# Editing a nanobody against bacterial calpastatin

The target, a bacterial protein annotated as calpastatin: MTNNNSYQDLYNLQRFVDAQEKVYKTVIDELKNAKKSSHWMWFIFPQINGLGKTSTSIFYSIKSIQEAKQYINHDLLGKRLKECVTILLTIEETSSEKIFGFPDCMKLKSSLTLFSEISDSDSIFYQGLNKFFRGSKDEKTLQILSTLER

The starting nanobody: QVQLQQSGGGLVQAGGSLRLSCAASGRTDLIIYIGWFRQAPGKEREFVGGIDFIPSTTTYADSVRGRFTISRDDAKATVYLQMNSLKPEDTAVYYCATARSVKGLTKPESYGIWGQGTQVTVSS

Backbone model:
């Protein structure tokens, strides 16, 4: 047996793995068709805590910069986030509102901002902001991040 | 940018095998689909097969199904076209290409970056 049990899920990232388990194929299909038509925004494009007020938005919010780094470096979750953004970069549609509707298009902006801030300056997350938001970042996300321990 | 460098190819007798390589460099994290096409003299480029990276699946033109296999090595950012049971009709310049669309993937118009081409000649 390998030493897989030495891993400790300090941030309960398992909540994202569990939420995605039965729906990820549907997510990919909807993104490829440039139209989100089912509920998955909270746990596919997570955003920083402090933006939403519902129990669901709080449950799936990213609580710290350290959690965001663990999320993007997670073998499954990080890979899936990058896959979703890569599909968005490939499809012809440039309107996030047409793909996601309101307010989910703003959640996309918040999520891309979060992950662009912990990634290289030419990351796919910033390329997503360029394509859908003219390079503009979510100011509320930046404000919250400025208050967090790096 | 993505760049595609092809290798392999050459002259082979009917019934033989060849493996073509398509090595990607640059922004390989942006690749979602690699297609293989071939072009015989005086003909248009025709779809041979392709590999979707998300999810990882392969598709083949009817004329090559069962004889050709597409695989990938993520560590080397390389896609392979294994060609078995080759026929003189398979003689063509073979191209790999990256998709710029998620639809119409049998059409050359759906592809943005193309490899330089590799000649495959199958003698009878």
């Amino acid at each position: 047996m390998t030493n897989n049990n030495s891993y400790q899920d300090l941030y309960n990232l398992q909540r994202f793995v569990d939420a995605q388990e039965k729906v990820y194929k549907t997510v990919i299909d909807e993104l490829k068709n440039a139209k989100k038509s089912s509920h998955w925004m909270w746990f596919i494009f997570p955003q920083i805590n402090g933006l939403g007020k519902t129990s669901t938005s709080i449950f799936y919010s990213i609580k710290s910069i350290q959690e965001a780094k663990q999320y993007i470096n997670h073998d499954l979750l990080g890979k899936r986030l990058k896959e979703c953004v890569t599909i968005l970069l490939t499809i012809e549609e440039t309107s996030s509102e047409k793909i996601f509707g309101f307010p989910d298009c703003m959640k996309l902006k918040s999520s891309l901002t979060l992950f662009s801030e912990i990634s290289d300056s030419d990351s796919i997350f910033y390329q997503g902001l360029n394509k859908f938001f003219r390079g503009s970042k979510d100011e509320k996300t930046l404000q919250i991040l400025s208050t967090l321990e790096r | 940018q993505v760049q595609l460098q092809q290798s392999g190819g050459g002259l082979v007798q009917a019934g033989g095998s060849l493996r073509l390589s398509c090595a990607a460099s640059g922004r390989t994290d942006l690749i979602i689909y690699i297609g293989w096409f071939r072009q015989a003299p005086g003909k248009e480029r025709e779809f041979v097969g392709g590999i979707d990276f998300i999810p990882s699946t392969t598709t083949y033109a009817d004329s090559v199904r069962g004889r050709f296999t597409i695989s990938r090595d993520d560590a080397k950012a390389t896609v392979y076209l294994q060609m078995n049971s080759l026929k003189p009709e398979d003689t063509a310049v073979y191209y790999c290409a990256t998709a710029r669309s998620v639809k119409g993937l049998t059409k050359p118009e759906s592809y943005g970056i193309w490899g330089q081409g590799t000649q495959v000649t199958v003698s009878s």

Numbering is sequential along each chain rather than by antibody convention. All structures and binding effects here were computed, and none were measured.

The site was mostly helical, with hydrophobic residues beside charged ones. The nanobody's I32 (CDR1) rested on the target's I87 and T90, and R27 hydrogen-bonded to the backbone of target D122. From CDR2, D52 and I54 engaged target K32, while V102 (CDR3) lay against target T90 and I91. Each candidate was made from, and compared with, the best design so far.

## I32L and S110T

Binder I32 lay against target I87 and T90, while S110 made no lasting contact. Following I32L and S110T, predicted binding was weaker. L32 kept the same partners and T110 stayed uninvolved. Binder R27 gained a hydrogen bond to target Q127, but V102 lost target I91. Leucine's different branching may have disturbed the fit, though neither edit was tested alone.

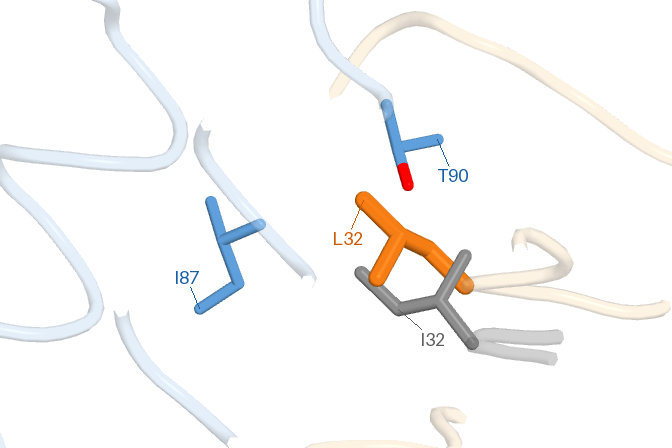
I32L beside target I87 and T90, with the old side chain gray, the new one orange and target residues blue. Throughout, dashed lines are the polar contacts of just the one model drawn; the discussion ignores those that don't recur across predictions.

## D29E and I32V

Binder D29 only grazed target T86 and I124, and I32 sat on I87 and T90. Together, D29E and I32V improved predicted affinity and were carried forward. E29 remained peripheral, while V32 settled against target T86 and T90. The smaller branched side chain may have fitted this helix more comfortably, but the credit belongs to the pair.

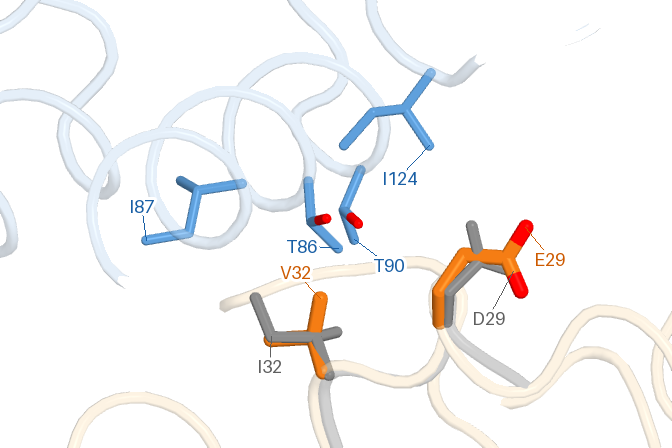
I32V and D29E with target T86, I87, T90 and I124.

## P55D

Binder P55 brushed target I28 and K32. For P55D, the computed verdict was unfavorable. D55 formed no salt bridge with target K32, and neighboring I54 lost its backbone hydrogen bond to that lysine. Proline's rigidity probably helped hold the loop in position.

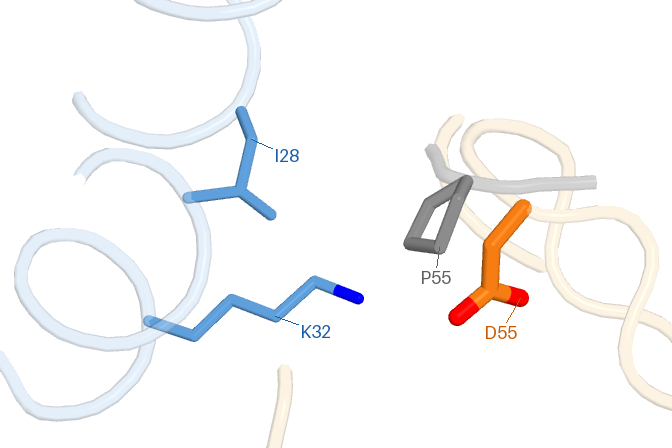
P55D near target I28 and K32.

## L30Y, D52V, I54F and V102I

Binder L30 skimmed the surface around target L89, and D52 formed a salt bridge with target K32. I54 lay against target I28, E83 and I87, and V102 against K32, T90 and I91. With all four edits, modelled binding was far weaker, and the nanobody could not be placed reliably. Removing a charge partner while enlarging several side chains plausibly spoiled the fit.

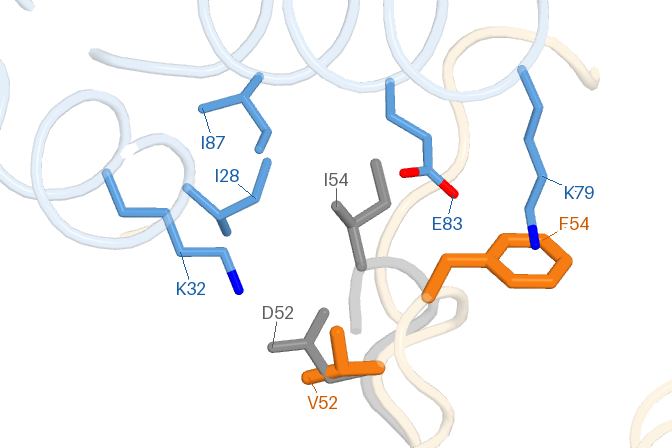
I54F and D52V laid onto the earlier design's pose, with target I28, K32, K79, E83 and I87.

## E29Q

Binder E29 lightly touched target T86 and I124. E29Q lowered predicted affinity. Q29 grazed only T86, although binder R27 gained a salt bridge with target D122. The result suggests that the negative charge helped, but the contacts do not show how.

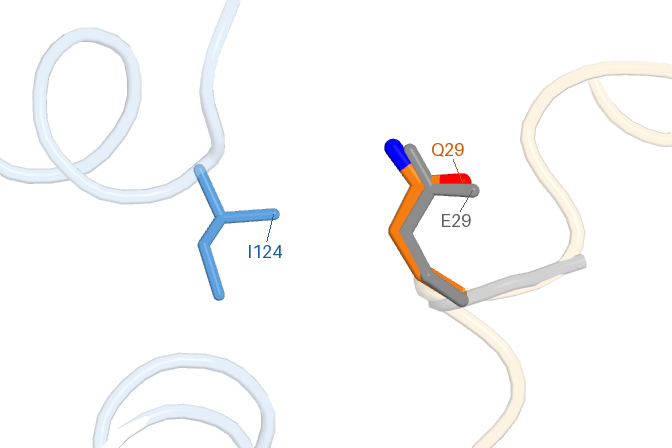
E29Q near target I124.

## R27L and V32I

Binder R27 hydrogen-bonded to the backbone of target D122, and V32 rested on target T86 and T90. The computed verdict on R27L with V32I was strongly unfavorable. L27 made no lasting contact, I32 kept valine's partners, and binder K103 lost a hydrogen bond to target N33. Leucine's inability to hydrogen-bond through its side chain, the extra bulk at 32, or both could have contributed.

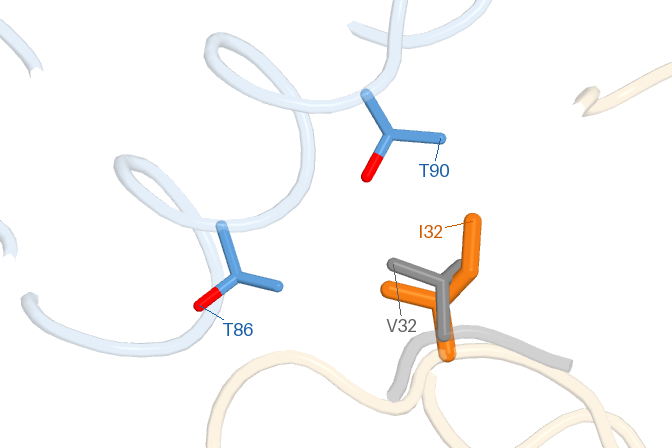
V32I against target T86 and T90.

## I54L and P55F

Binder I54 covered target I28, E83 and I87 and hydrogen-bonded through its backbone to K32, with P55 at the margin. Following I54L and P55F, the nanobody was expected to bind far more weakly. No dependable binding geometry emerged. As with P55D, losing the proline may have unsettled CDR2, here alongside a change in side-chain shape at 54.

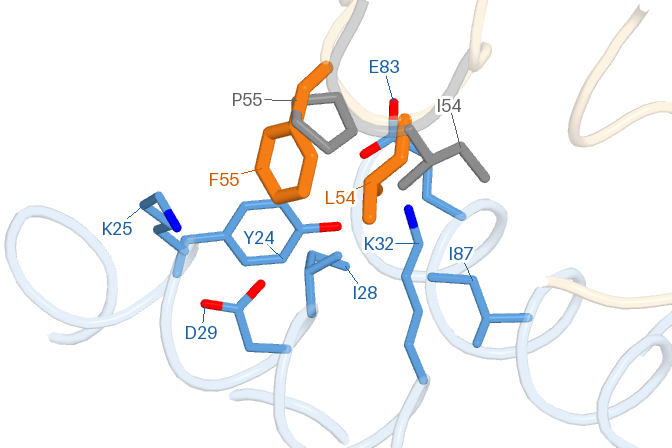
I54L and P55F laid onto the earlier design's pose, with target Y24, K25, I28, D29, K32, E83 and I87.

## V102F

Binder V102 lay against target K32, T90 and I91. V102F improved predicted affinity and was kept. The ring met the same residues, probably covering their nonpolar surfaces more fully. Binder L30 gained a backbone hydrogen bond to target T90, V32 reached target I87, and R100 formed a backbone-to-backbone hydrogen bond with target E92. Binder K103 lost its hydrogen bond to target N33, but overall the ring seemed to seat both CDR1 and CDR3 better.

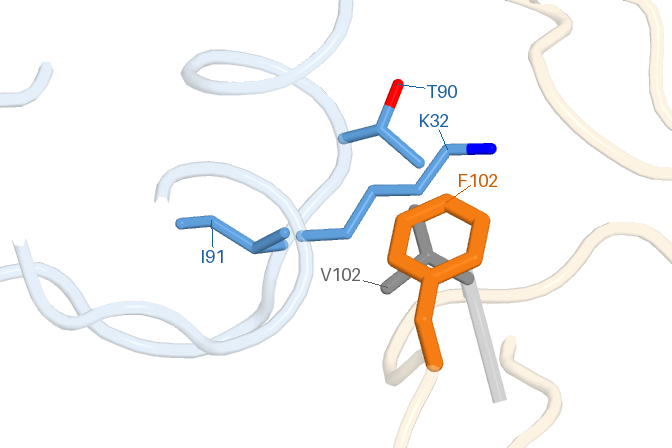
V102F against target K32, T90 and I91.

## R27N

Binder R27 now hydrogen-bonded to target Q127. For R27N, the computed verdict was about neutral, and arginine stayed. N27 made no lasting contact, so the arginine's bond apparently contributed little in this setting.

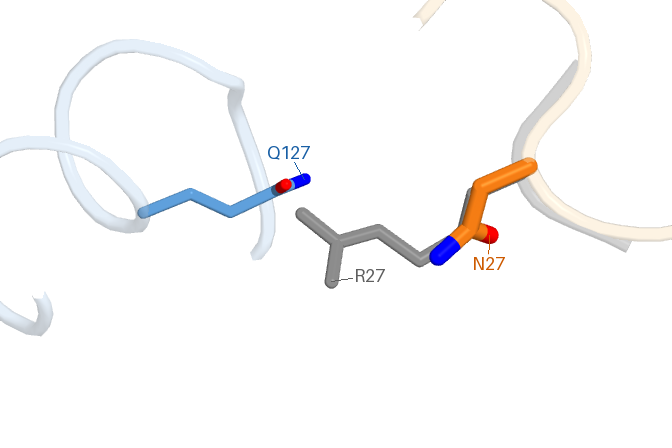
R27N near target Q127.

## E29D and F102L

Binder E29 grazed target T86, while F102 covered target K32, T90 and I91. After E29D and F102L, predicted binding was much weaker. D29 stayed peripheral, L102 no longer reached I91, and the neighboring contacts gained with V102F disappeared. This points toward the missing ring, although the shorter acid may also have mattered.

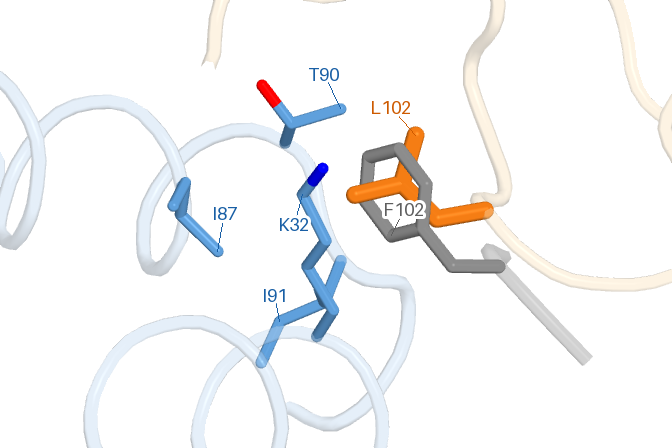
F102L with target K32, I87, T90 and I91.

## S101N and F102L

Binder S101 had no lasting contact, and F102 again started against target K32, T90 and I91. S101N with F102L reduced predicted affinity. N101 just reached target E92, and this time L102 retained all of the ring's partners. Leucine may simply cover them less fully, though the two edits were not separated.

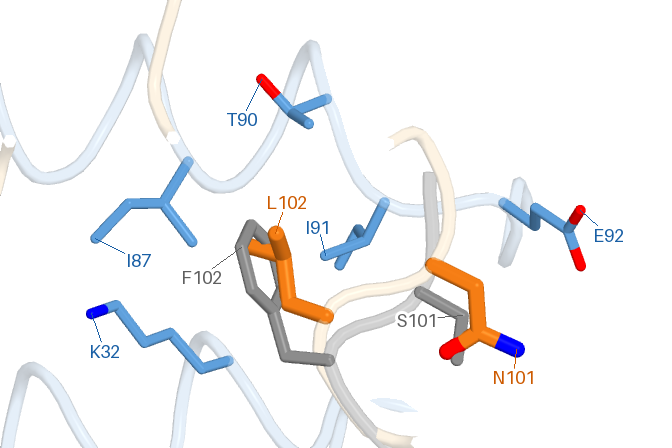
F102L and S101N with target K32, I87, T90, I91 and E92.

## F102S and K103L

Next to F102 and its patch on target K32, T90 and I91, binder K103 leaned on target N33. The computed verdict on F102S with K103L was strongly unfavorable. S102 hydrogen-bonded to the backbone of target K32, L103 lost contact, and the gains around binder L30, V32 and R100 vanished again. A small polar group seemed a poor substitute for broad hydrophobic contact.

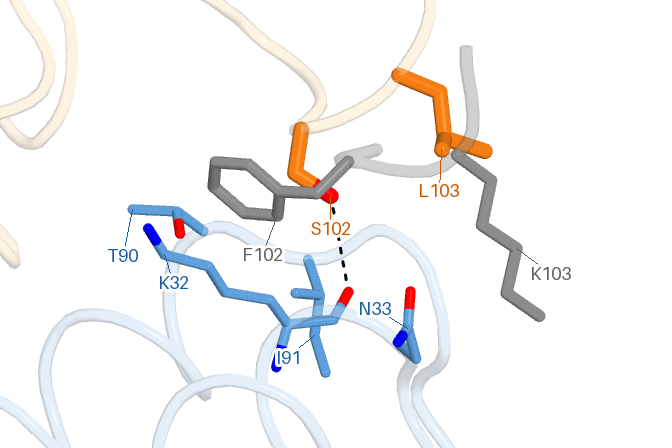
F102S and K103L with target K32, N33, T90 and I91.

## R27V, I54F, A99I and S101W

Binder R27 bonded to target Q127, I54 covered target I28, E83 and I87, A99 grazed target T90, and S101 was free. Following these edits, modelled binding was far weaker. V27 lost contact, I99 stayed marginal and W101 leaned on target E92. F54 kept E83 and the backbone bond to target K32 but left I28 and I87. Binder L30 gained target T86 but lost its bond to T90, while V32 lost I87 and F102 lost T90. The added bulk may have pushed the loops off the hydrophobic patch.

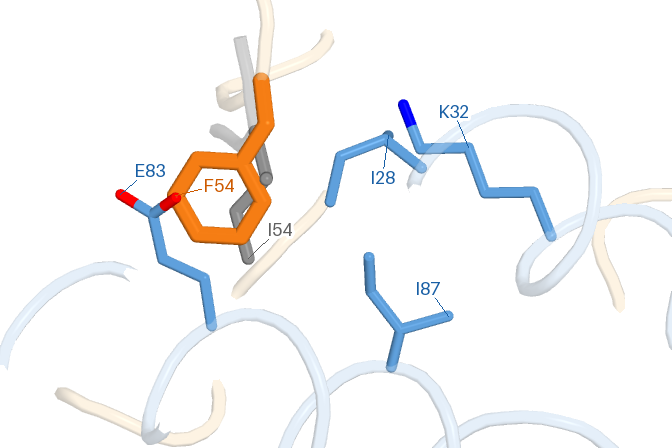
I54F with target I28, K32, E83 and I87.

## R27N, L30I, S101N and G104D

Binder R27 bonded to target Q127, and L30 rested on target L89 with a backbone hydrogen bond to T90. S101 and G104 had no lasting contacts. This set improved predicted affinity and was carried forward. N27 and I30 preserved their predecessors' contacts, D104 stayed free, and N101 lay against target E92 and hydrogen-bonded to it. Binder E29 now engaged target I124 and Q127, and I54 added target T86, although K103 left N33. The extra polar contacts at the rim plausibly helped, but no single edit can take the credit.

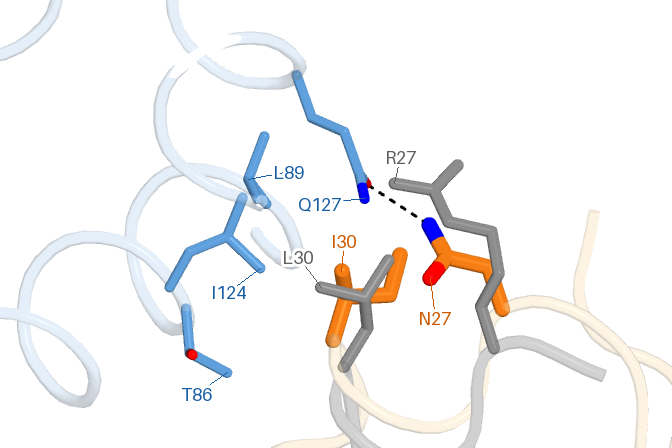
L30I and R27N with target T86, L89, I124 and Q127.

## I54N and N101Y

Binder I54 covered target I28, E83, T86 and I87, while N101 bonded to target E92. For I54N with N101Y, the computed verdict was strongly unfavorable. N54 gained a hydrogen bond to E83 but lost T86 and I87, and Y101 left E92, merely brushing T90. The nanobody shifted, with E29 trading target I124 and Q127 for a salt bridge to target K82, and N27 also losing Q127. The new polar bonds apparently could not make up for the lost contacts.

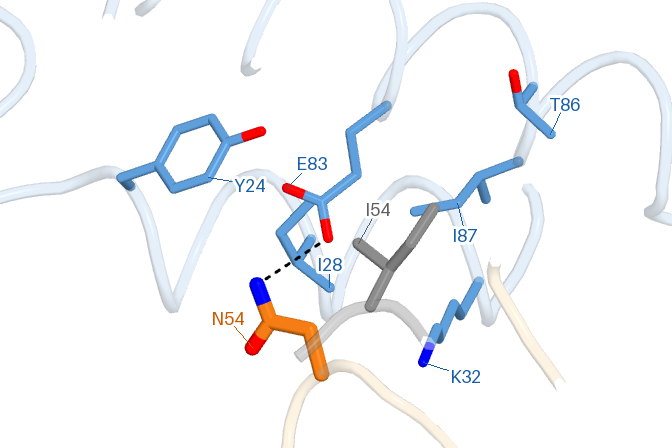
I54N with target Y24, I28, K32, E83, T86 and I87.

## F102S

Binder F102 rested against target K32 and I91. F102S greatly reduced predicted affinity, and no reliable placement remained. Made alone, this edit supported the idea that the ring anchored the interface.

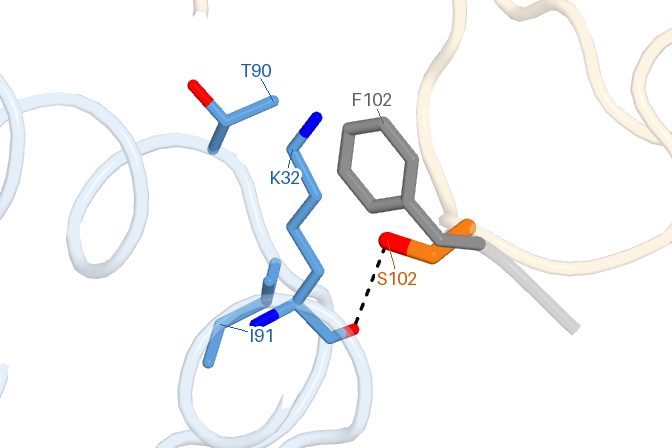
F102S with target K32, T90 and I91.

## What this target wants from a binder

The best design overall carried R27N, D29E, L30I, I32V, S101N, V102F and G104D. It had a confidently modelled interface and was predicted to bind far better than the starting nanobody.

Its sequence: QVQLQQSGGGLVQAGGSLRLSCAASGNTEIIVYIGWFRQAPGKEREFVGGIDFIPSTTTYADSVRGRFTISRDDAKATVYLQMNSLKPEDTAVYYCATARNFKDLTKPESYGIWGQGTQVTVSS

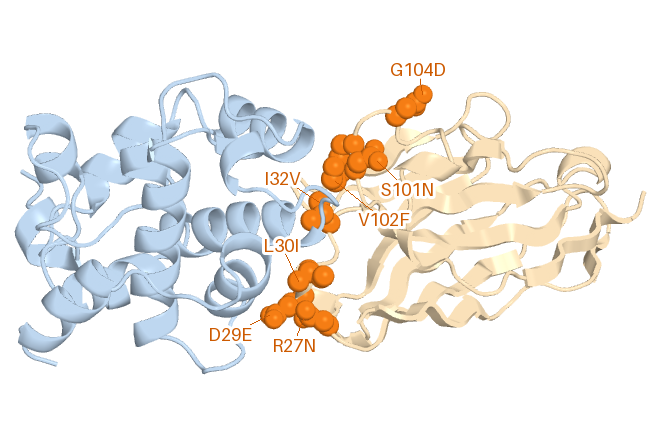
The whole final complex, with the target pale blue, the binder pale orange and side chains that differ from the start as orange spheres.

The predictions favor a hydrophobic center, with an aromatic ring at binder 102 against target K32 and I91. Compact branched side chains complete it: V32 on target T86, I87 and T90, I30 on target L89, and I54 across target I28, E83, T86 and I87.

Around that center, they favor polar partners. Binder D52 paired with target K32, R100 and N101 engaged target E92 through a salt bridge and hydrogen bonds, and N27 and E29 bonded to target Q127. Several of these preferences rest on grouped edits or on contacts alone.

The clearest things to avoid, judging from single edits, are shrinking binder F102, replacing P55 with aspartate and neutralizing E29. Candidates that replaced I54 or put a large aromatic at 101 were also predicted to bind much more weakly, though always alongside other edits.